# Side-chain substitutions in a nanobody designed against a DUF192 domain

A surface made mostly of loops and strands poses a mixed chemical problem. The site on this alphaproteobacterial DUF192 domain-containing protein combined exposed backbone, modest nonpolar patches, and both acidic and basic side chains. A binder had to cover the nonpolar parts while supplying partners for the polar groups it took away from water.

Target sequence: MLYVVLSLLAWTAAAAAQERVPLTVETAAGVRHEFQVEIAATEAERNRGLMYRQELAPDHGMLFVFARPTRVTMWMKNTPLPLDMLFIGNDGRIVDLHERAVPYSLDTIAAGRRARYVLEVNGGTVERLGLAVGDRVTGAGVGG

Starting nanobody (VHH) sequence: EVQLVESGGGLVQAGGSLRLSCVASGIISSNAQRAWYRQPPGNERDWVATIGAQGTNYADSVKGRFTVSRDNAKNTLYLQMNSLEPEDTATYYCWDNKNRIWGQGTLVTVSS

Folding the sequences together gives this model.
Amino acid sequence: MLYVVLSLLAWTAAAAAQERVPLTVETAAGVRHEFQVEIAATEAERNRGLMYRQELAPDHGMLFVFARPTRVTMWMKNTPLPLDMLFIGNDGRIVDLHERAVPYSLDTIAAGRRARYVLEVNGGTVERLGLAVGDRVTGAGVGG
Amino acid sequence: EVQLVESGGGLVQAGGSLRLSCVASGIISSNAQRAWYRQPPGNERDWVATIGAQGTNYADSVKGRFTVSRDNAKNTLYLQMNSLEPEDTATYYCWDNKNRIWGQGTLVTVSS
């Protein structure tokens, strides 16, 4: 009598390693901070964002890319990580900041000015690095 | 709770100078990020200058003519505006990033 052992492979949703590209934020003091960012350029990618993400390295982030400058809205639906949000204009300058967005909040966070990009990083990064409105962002296609 | 009140606006001839003040009521961190914006008539609010923990930044259109500074003992943000041009005509607002609040604005009119 032949025993057939069917092993059920548990589908671990190991997050596929998404390609990261370098992005630099330069402060008013001329200090350059490099991040490694995933790109969210399609509507589906932007809607997913960092949802369900449990960890984000201190120098990692996600760059949301819009086809043209717009009044962007963001939220923290299904997002356990506290995040800082950097709203970036077409010329690569930060035009607005939202620090320490509350995990899981469904409140809408609206950019005060038109933005072409949003950079999401760990909550507290803006304060730790002294990032500010007017700082220049380069890399990852910003400004192009 | 924090409130911001701008002052120092008025009518000035082109080439002139004005100094704007923004007094904060309530507690503001000594290294808080604070900024000036302006809204020209019929237009959107534009960024002018920022002062933060790492220093100051300016919009290209005002660099070299405007200077942002602060006096933390007085809870006051300043904007020194030199070599004013008619296109600098706008309502000027101060902004406090941490509390995400605007002042009510002060009107600057630059005549030719």

All structures were computed, as was every judgement of whether binding rose, fell or held; nothing was measured. Residues are numbered sequentially along each chain, without an antibody numbering scheme. Each round tested one substitution in the baseline, the best design up to that point.

## Round 1: T50F

T50F placed an aromatic ring at binder position 50 in CDR2. The original threonine packed against target Val133 and hydrogen-bonded to its backbone.

The model predicted that the substitution greatly weakened the interface, and it found no reliable binding pose. Phenylalanine is much larger than threonine and has no hydroxyl, so it probably fitted poorly in a spot suited to a compact polar group. The starting design remained the baseline.

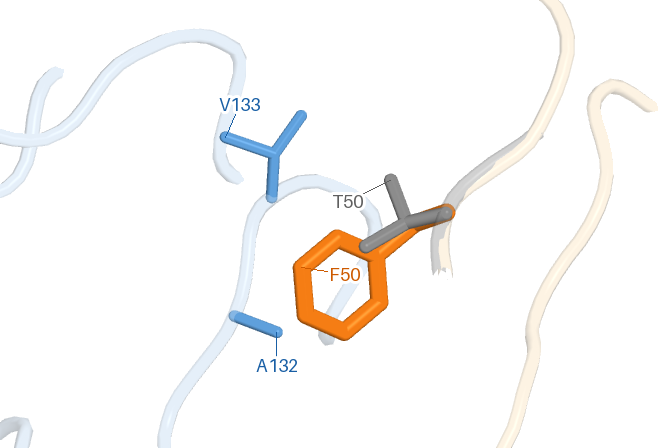
T50F is overlaid on the earlier design's pose near target Ala132 and Val133, with the old side chain in gray, the new one in orange and target residues in blue. These views use one predicted model apiece and draw its polar contacts as dashes; the text follows the consensus of the predictions, so the two can differ.

## Round 2: T50L

T50L exchanged the same binder threonine, with its packing and backbone hydrogen bond at target Val133, for an aliphatic side chain.

The predicted outcome was much worse, and the variant could not be placed on the target with confidence. Leucine is less bulky than phenylalanine but still longer than threonine, and its side chain cannot hydrogen-bond. Shape, polarity or both may have been responsible. The substitution was dropped.

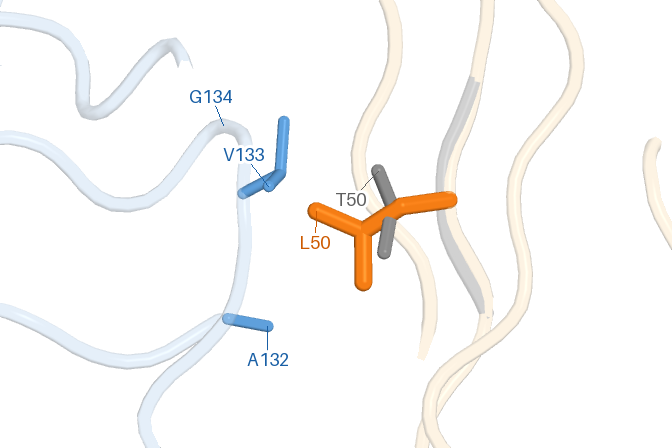
T50L is superimposed on the earlier design's pose beside target Ala132, Val133 and Gly134.

## Round 3: G55F

G55F added a large side chain to the binder's CDR2, where Gly55 had only grazed target Ala28.

Far weaker binding was computed, with no dependable model of the complex. A residue with little contact can still matter: glycine needs minimal room and allows backbone angles that other residues resist. The ring may have crowded the target or reshaped the loop, and the baseline kept its glycine.

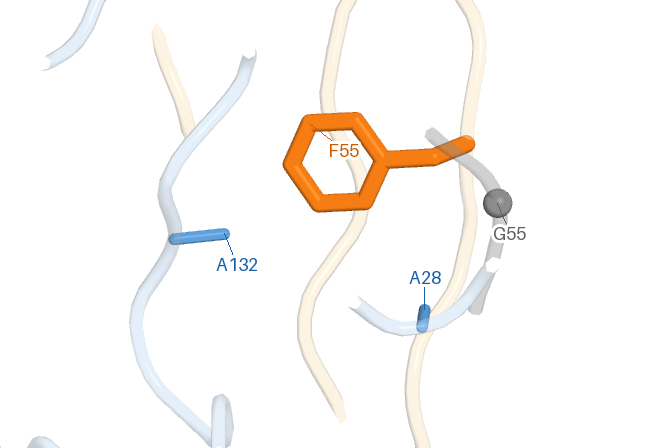
G55F is shown with target Ala28 and Ala132.

## Round 4: T50N

T50N offered an amide in place of the hydroxyl of binder Thr50, the residue that touched target Val133 and bonded to its backbone.

The result was a large predicted loss relative to the baseline. Yet Asn50 kept both interactions, and binder Asn57 gained a hydrogen bond to the Val133 backbone, so the contacts did not explain the loss. With three different replacements all failing, threonine's compact, branched shape plausibly mattered beyond its ability to hydrogen-bond. Thr50 was retained.

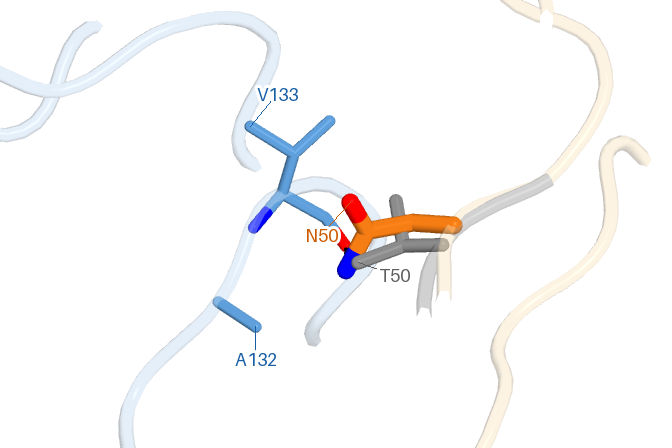
T50N is shown next to target Ala132 and Val133.

## Round 5: Q54L

Q54L made position 54 of the binder's CDR2 nonpolar. Gln54 packed against target Thr27, Ala29 and Gly130, and its backbone formed a hydrogen bond with that of Ala29.

Against the baseline, the variant was predicted to bind much more weakly, and no convincing pose emerged. Leucine could in principle have kept the backbone bond, which pointed to the side chain. Glutamine's unbranched stem and neutral polar tip may have suited this shallow-looking set of small residues better. The change was not kept.

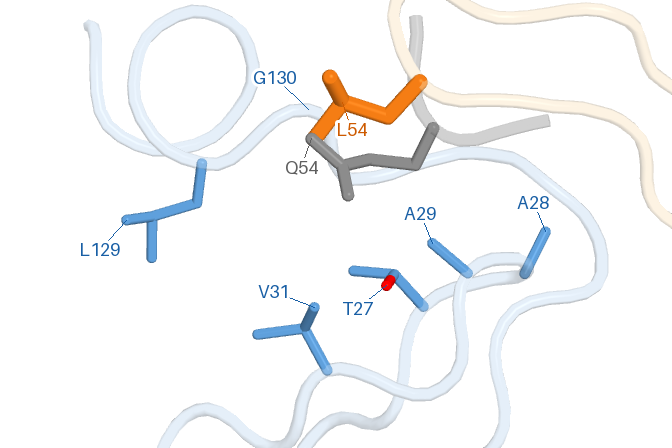
Q54L is shown among target Thr27, Ala28, Ala29, Val31, Leu129 and Gly130.

## Round 6: Q54R

Q54R introduced a longer, positively charged side chain where binder Gln54 lay against target Thr27, Ala29 and Gly130.

With arginine present, the binder's hold was expected to loosen sharply, and its position on the target became uncertain. None of glutamine's contact partners offered a negative charge to pair with. Together with the leucine result, this suggested a preference for glutamine's particular length and neutral polarity, and Gln54 stayed.

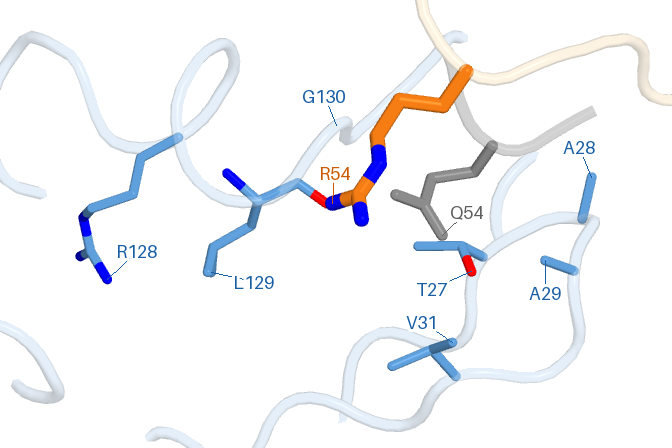
Q54R is shown with target Thr27, Ala28, Ala29, Val31, Arg128, Leu129 and Gly130.

## Round 7: G55S

G55S put a small polar side chain on binder Gly55, which made only marginal contact with target Ala28.

The model indicated a severely weakened interface and gave no trustworthy pose. Because serine failed as phenylalanine had, large bulk alone was an unlikely explanation. The loop probably needed either glycine's backbone freedom or the complete absence of a side chain. The baseline was unchanged.

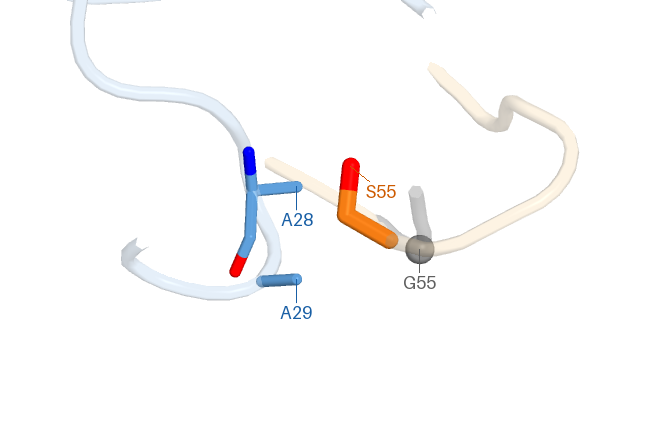
G55S is laid onto the earlier design's pose near target Ala28 and Ala29.

## Round 8: R100M

R100M replaced a charged residue in the binder's CDR3 with a long, neutral one. Arg100 formed a salt bridge with target Asp96 and a hydrogen bond to the backbone of target Leu97.

The prediction was far worse than for the baseline, with no well-defined complex. Methionine preserves much of arginine's reach but lacks the guanidinium group, which can engage a carboxylate and a backbone carbonyl at once. Losing that group was the likely cause, and arginine was kept.

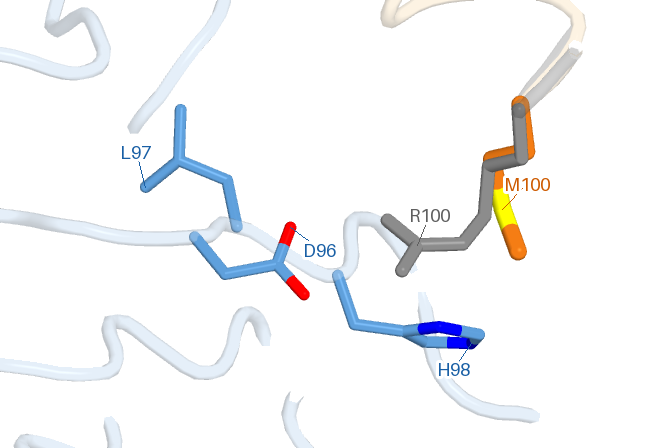
R100M is overlaid on the earlier design's pose beside target Asp96, Leu97 and His98.

## Round 9: N97I

N97I set a branched nonpolar side chain at position 97 of the binder's CDR3, where asparagine had hydrogen-bonded to target Glu99.

Tighter binding was computed for this variant. Binder Ile97 gave up the hydrogen bond and instead packed against target Leu97 and Val133. Elsewhere, binder Glu44 lost its salt bridge to target Arg71, and binder Trp47 lost contact with target Val133. Covering the nonpolar patch apparently outweighed these costs. N97I was carried forward as the new baseline.

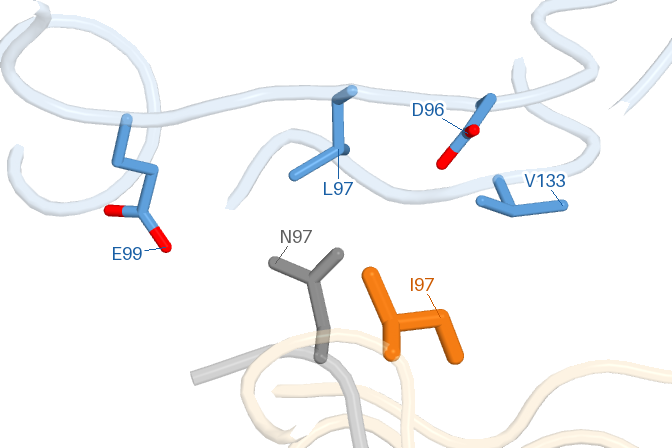
N97I is shown with target Asp96, Leu97, Glu99 and Val133.

## Round 10: R100V

R100V installed a short, branched residue in place of binder Arg100, the partner of target Asp96 and of the target Leu97 backbone.

Predicted binding fell far below the N97I baseline, and no credible pose was obtained. Valine and methionine differ in length and shape, yet both failed, which supported a need for arginine's charge and hydrogen-bond donors. The substitution was discarded.

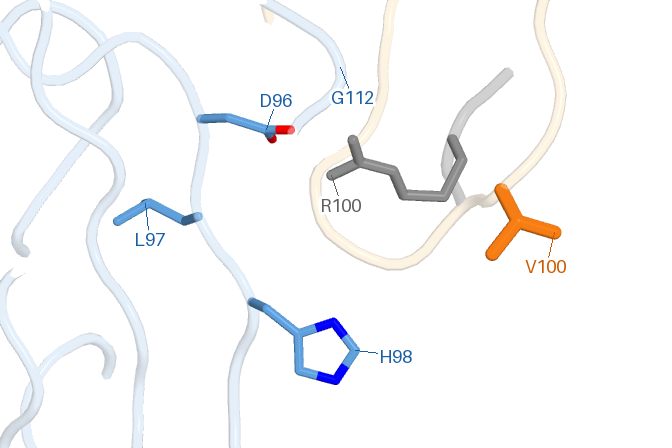
R100V is shown near target Asp96, Leu97, His98 and Gly112.

## Round 11: Y58L

Y58L removed the aromatic ring of Tyr58 in the binder's CDR2, a residue that only brushed target Arg93.

The variant and the baseline were predicted to bind about equally. Leu58 was just as peripheral to Arg93. Binder Trp47 regained its packing on target Val133, and binder Asn57 added a hydrogen bond to that residue's backbone, without any clear benefit. The ring seemed to contribute little, and the baseline stood.

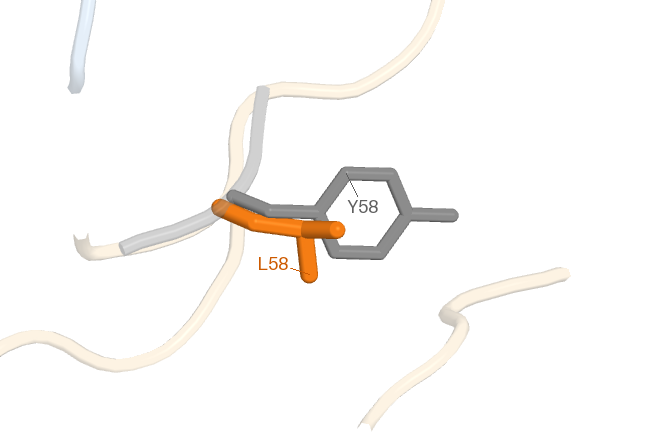
Y58L is shown with no target residue close enough to be drawn.

## Round 12: Y58F

Y58F kept the ring but deleted the hydroxyl of binder Tyr58, at the fringe of target Arg93.

With phenylalanine present, the binder's grip was expected to hold at about the same level. Phe58 likewise scarcely reached Arg93, while binder Trp47 again packed on target Val133. Both results at position 58 were consistent with a side chain lying largely outside the interface. This change was not adopted either.

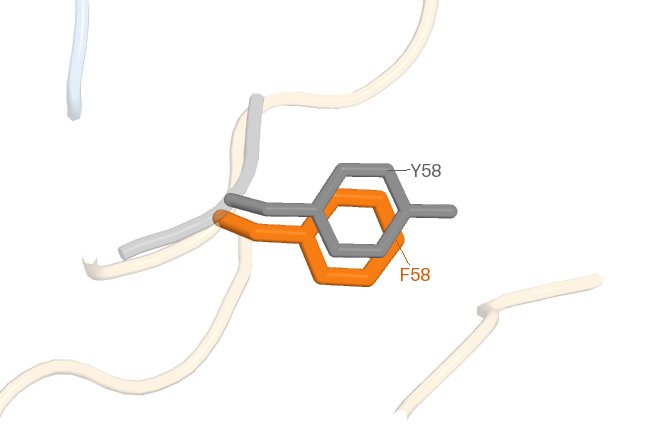
Y58F is shown alone, as no target residue lies near enough to be drawn.

## Round 13: G55Y

G55Y placed a hydroxyl-bearing ring at binder Gly55, whose only contact was a glancing one with target Ala28.

The model predicted a much weaker interface and did not settle on a reliable pose. Tyrosine thus joined phenylalanine and serine, reinforcing the inference that side chains were unwelcome here regardless of size or polarity. Glycine remained.

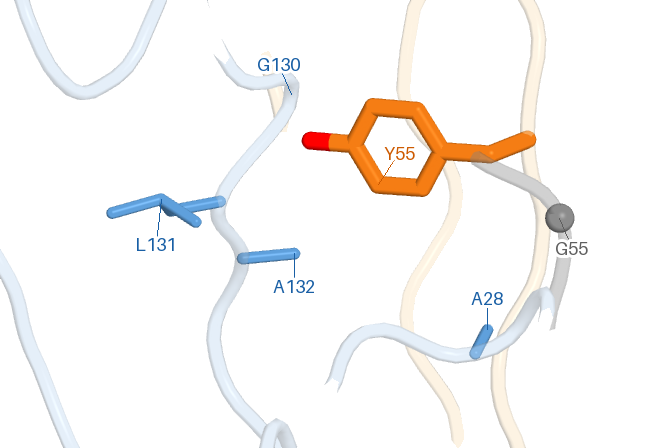
G55Y is shown with target Ala28, Gly130, Leu131 and Ala132.

## Round 14: I97H

I97H substituted a polar ring for binder Ile97, which packed against target Leu97 and Val133.

The predicted outcome was better than the baseline. Binder His97 no longer touched Val133, but it still packed on target Leu97 and also hydrogen-bonded to target Glu99. The salt bridge from binder Glu44 to target Arg71 returned, as did the packing of binder Trp47 on target Val133. Histidine probably succeeded by combining asparagine's hydrogen bonding with part of isoleucine's packing, and it was carried into the baseline.

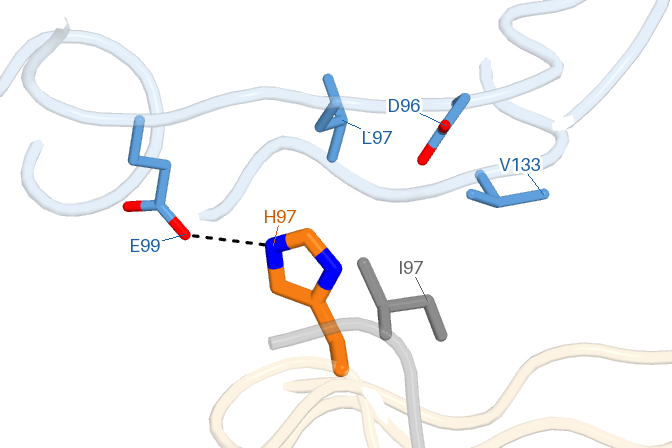
I97H is shown with target Asp96, Leu97, Glu99 and Val133.

## Round 15: G55S

G55S was tested again, now in the His97 baseline, replacing the binder glycine that sat at the edge of target Ala28.

Much weaker binding was computed, once more without a dependable pose. The improvement in CDR3 evidently did not offset the CDR2 loop's apparent need for glycine, and the substitution was rejected.

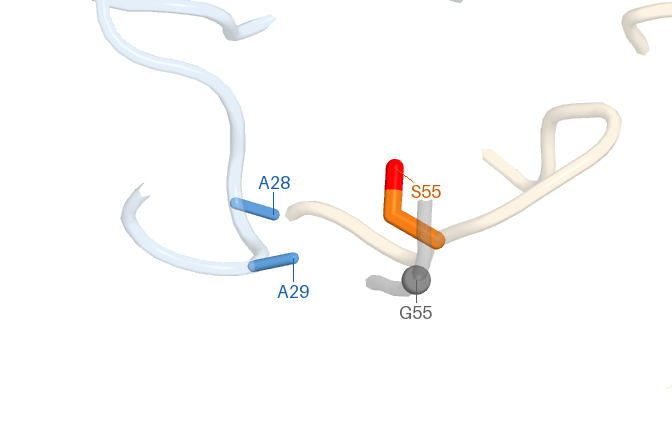
G55S is shown beside target Ala28 and Ala29.

## The best design

The best design differed from the start by a single substitution, N97H, reached by way of isoleucine. It was predicted to bind far better than the starting nanobody, and its interface was modelled with confidence.

Final sequence: EVQLVESGGGLVQAGGSLRLSCVASGIISSNAQRAWYRQPPGNERDWVATIGAQGTNYADSVKGRFTVSRDNAKNTLYLQMNSLEPEDTATYYCWDHKNRIWGQGTLVTVSS

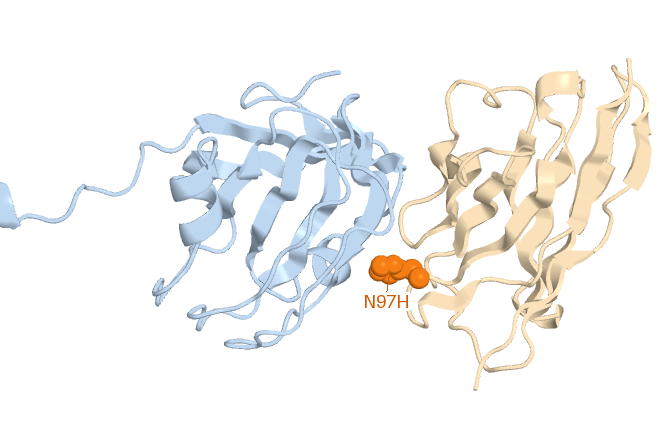
The final complex is shown with the target in pale blue, the binder in pale orange and the side chain that differs from the start as orange spheres.

## What this target wants from a binder

The predictions favored a CDR3 that served both polar and nonpolar groups. Binder position 97 did best with a side chain able to pack on target Leu97 and hydrogen-bond to target Glu99, as histidine did. Binder position 100 favored arginine, paired with target Asp96 and the target Leu97 backbone.

In the binder's CDR2, they favored compact, polar Thr50 against target Val133, neutral Gln54 along target Thr27, Ala29 and Gly130, and glycine at 55. Binder position 58 tolerated leucine or phenylalanine but gained nothing from either.

Other modelled contacts were never tested by substitution. Binder Gln33 bonded to the backbone of target Leu131 and Val133, and binder Asn57 to target Asp135. In the framework, Trp47 covered target Val133 and Gly134, while Glu44 paired with target Arg71 and Arg114, and Asp60 with target Arg93.

On the binder, the predictions argued against larger residues at 50, a nonpolar or positively charged replacement at 54, adding a side chain at 55, and trading the charge at 100 for a nonpolar group.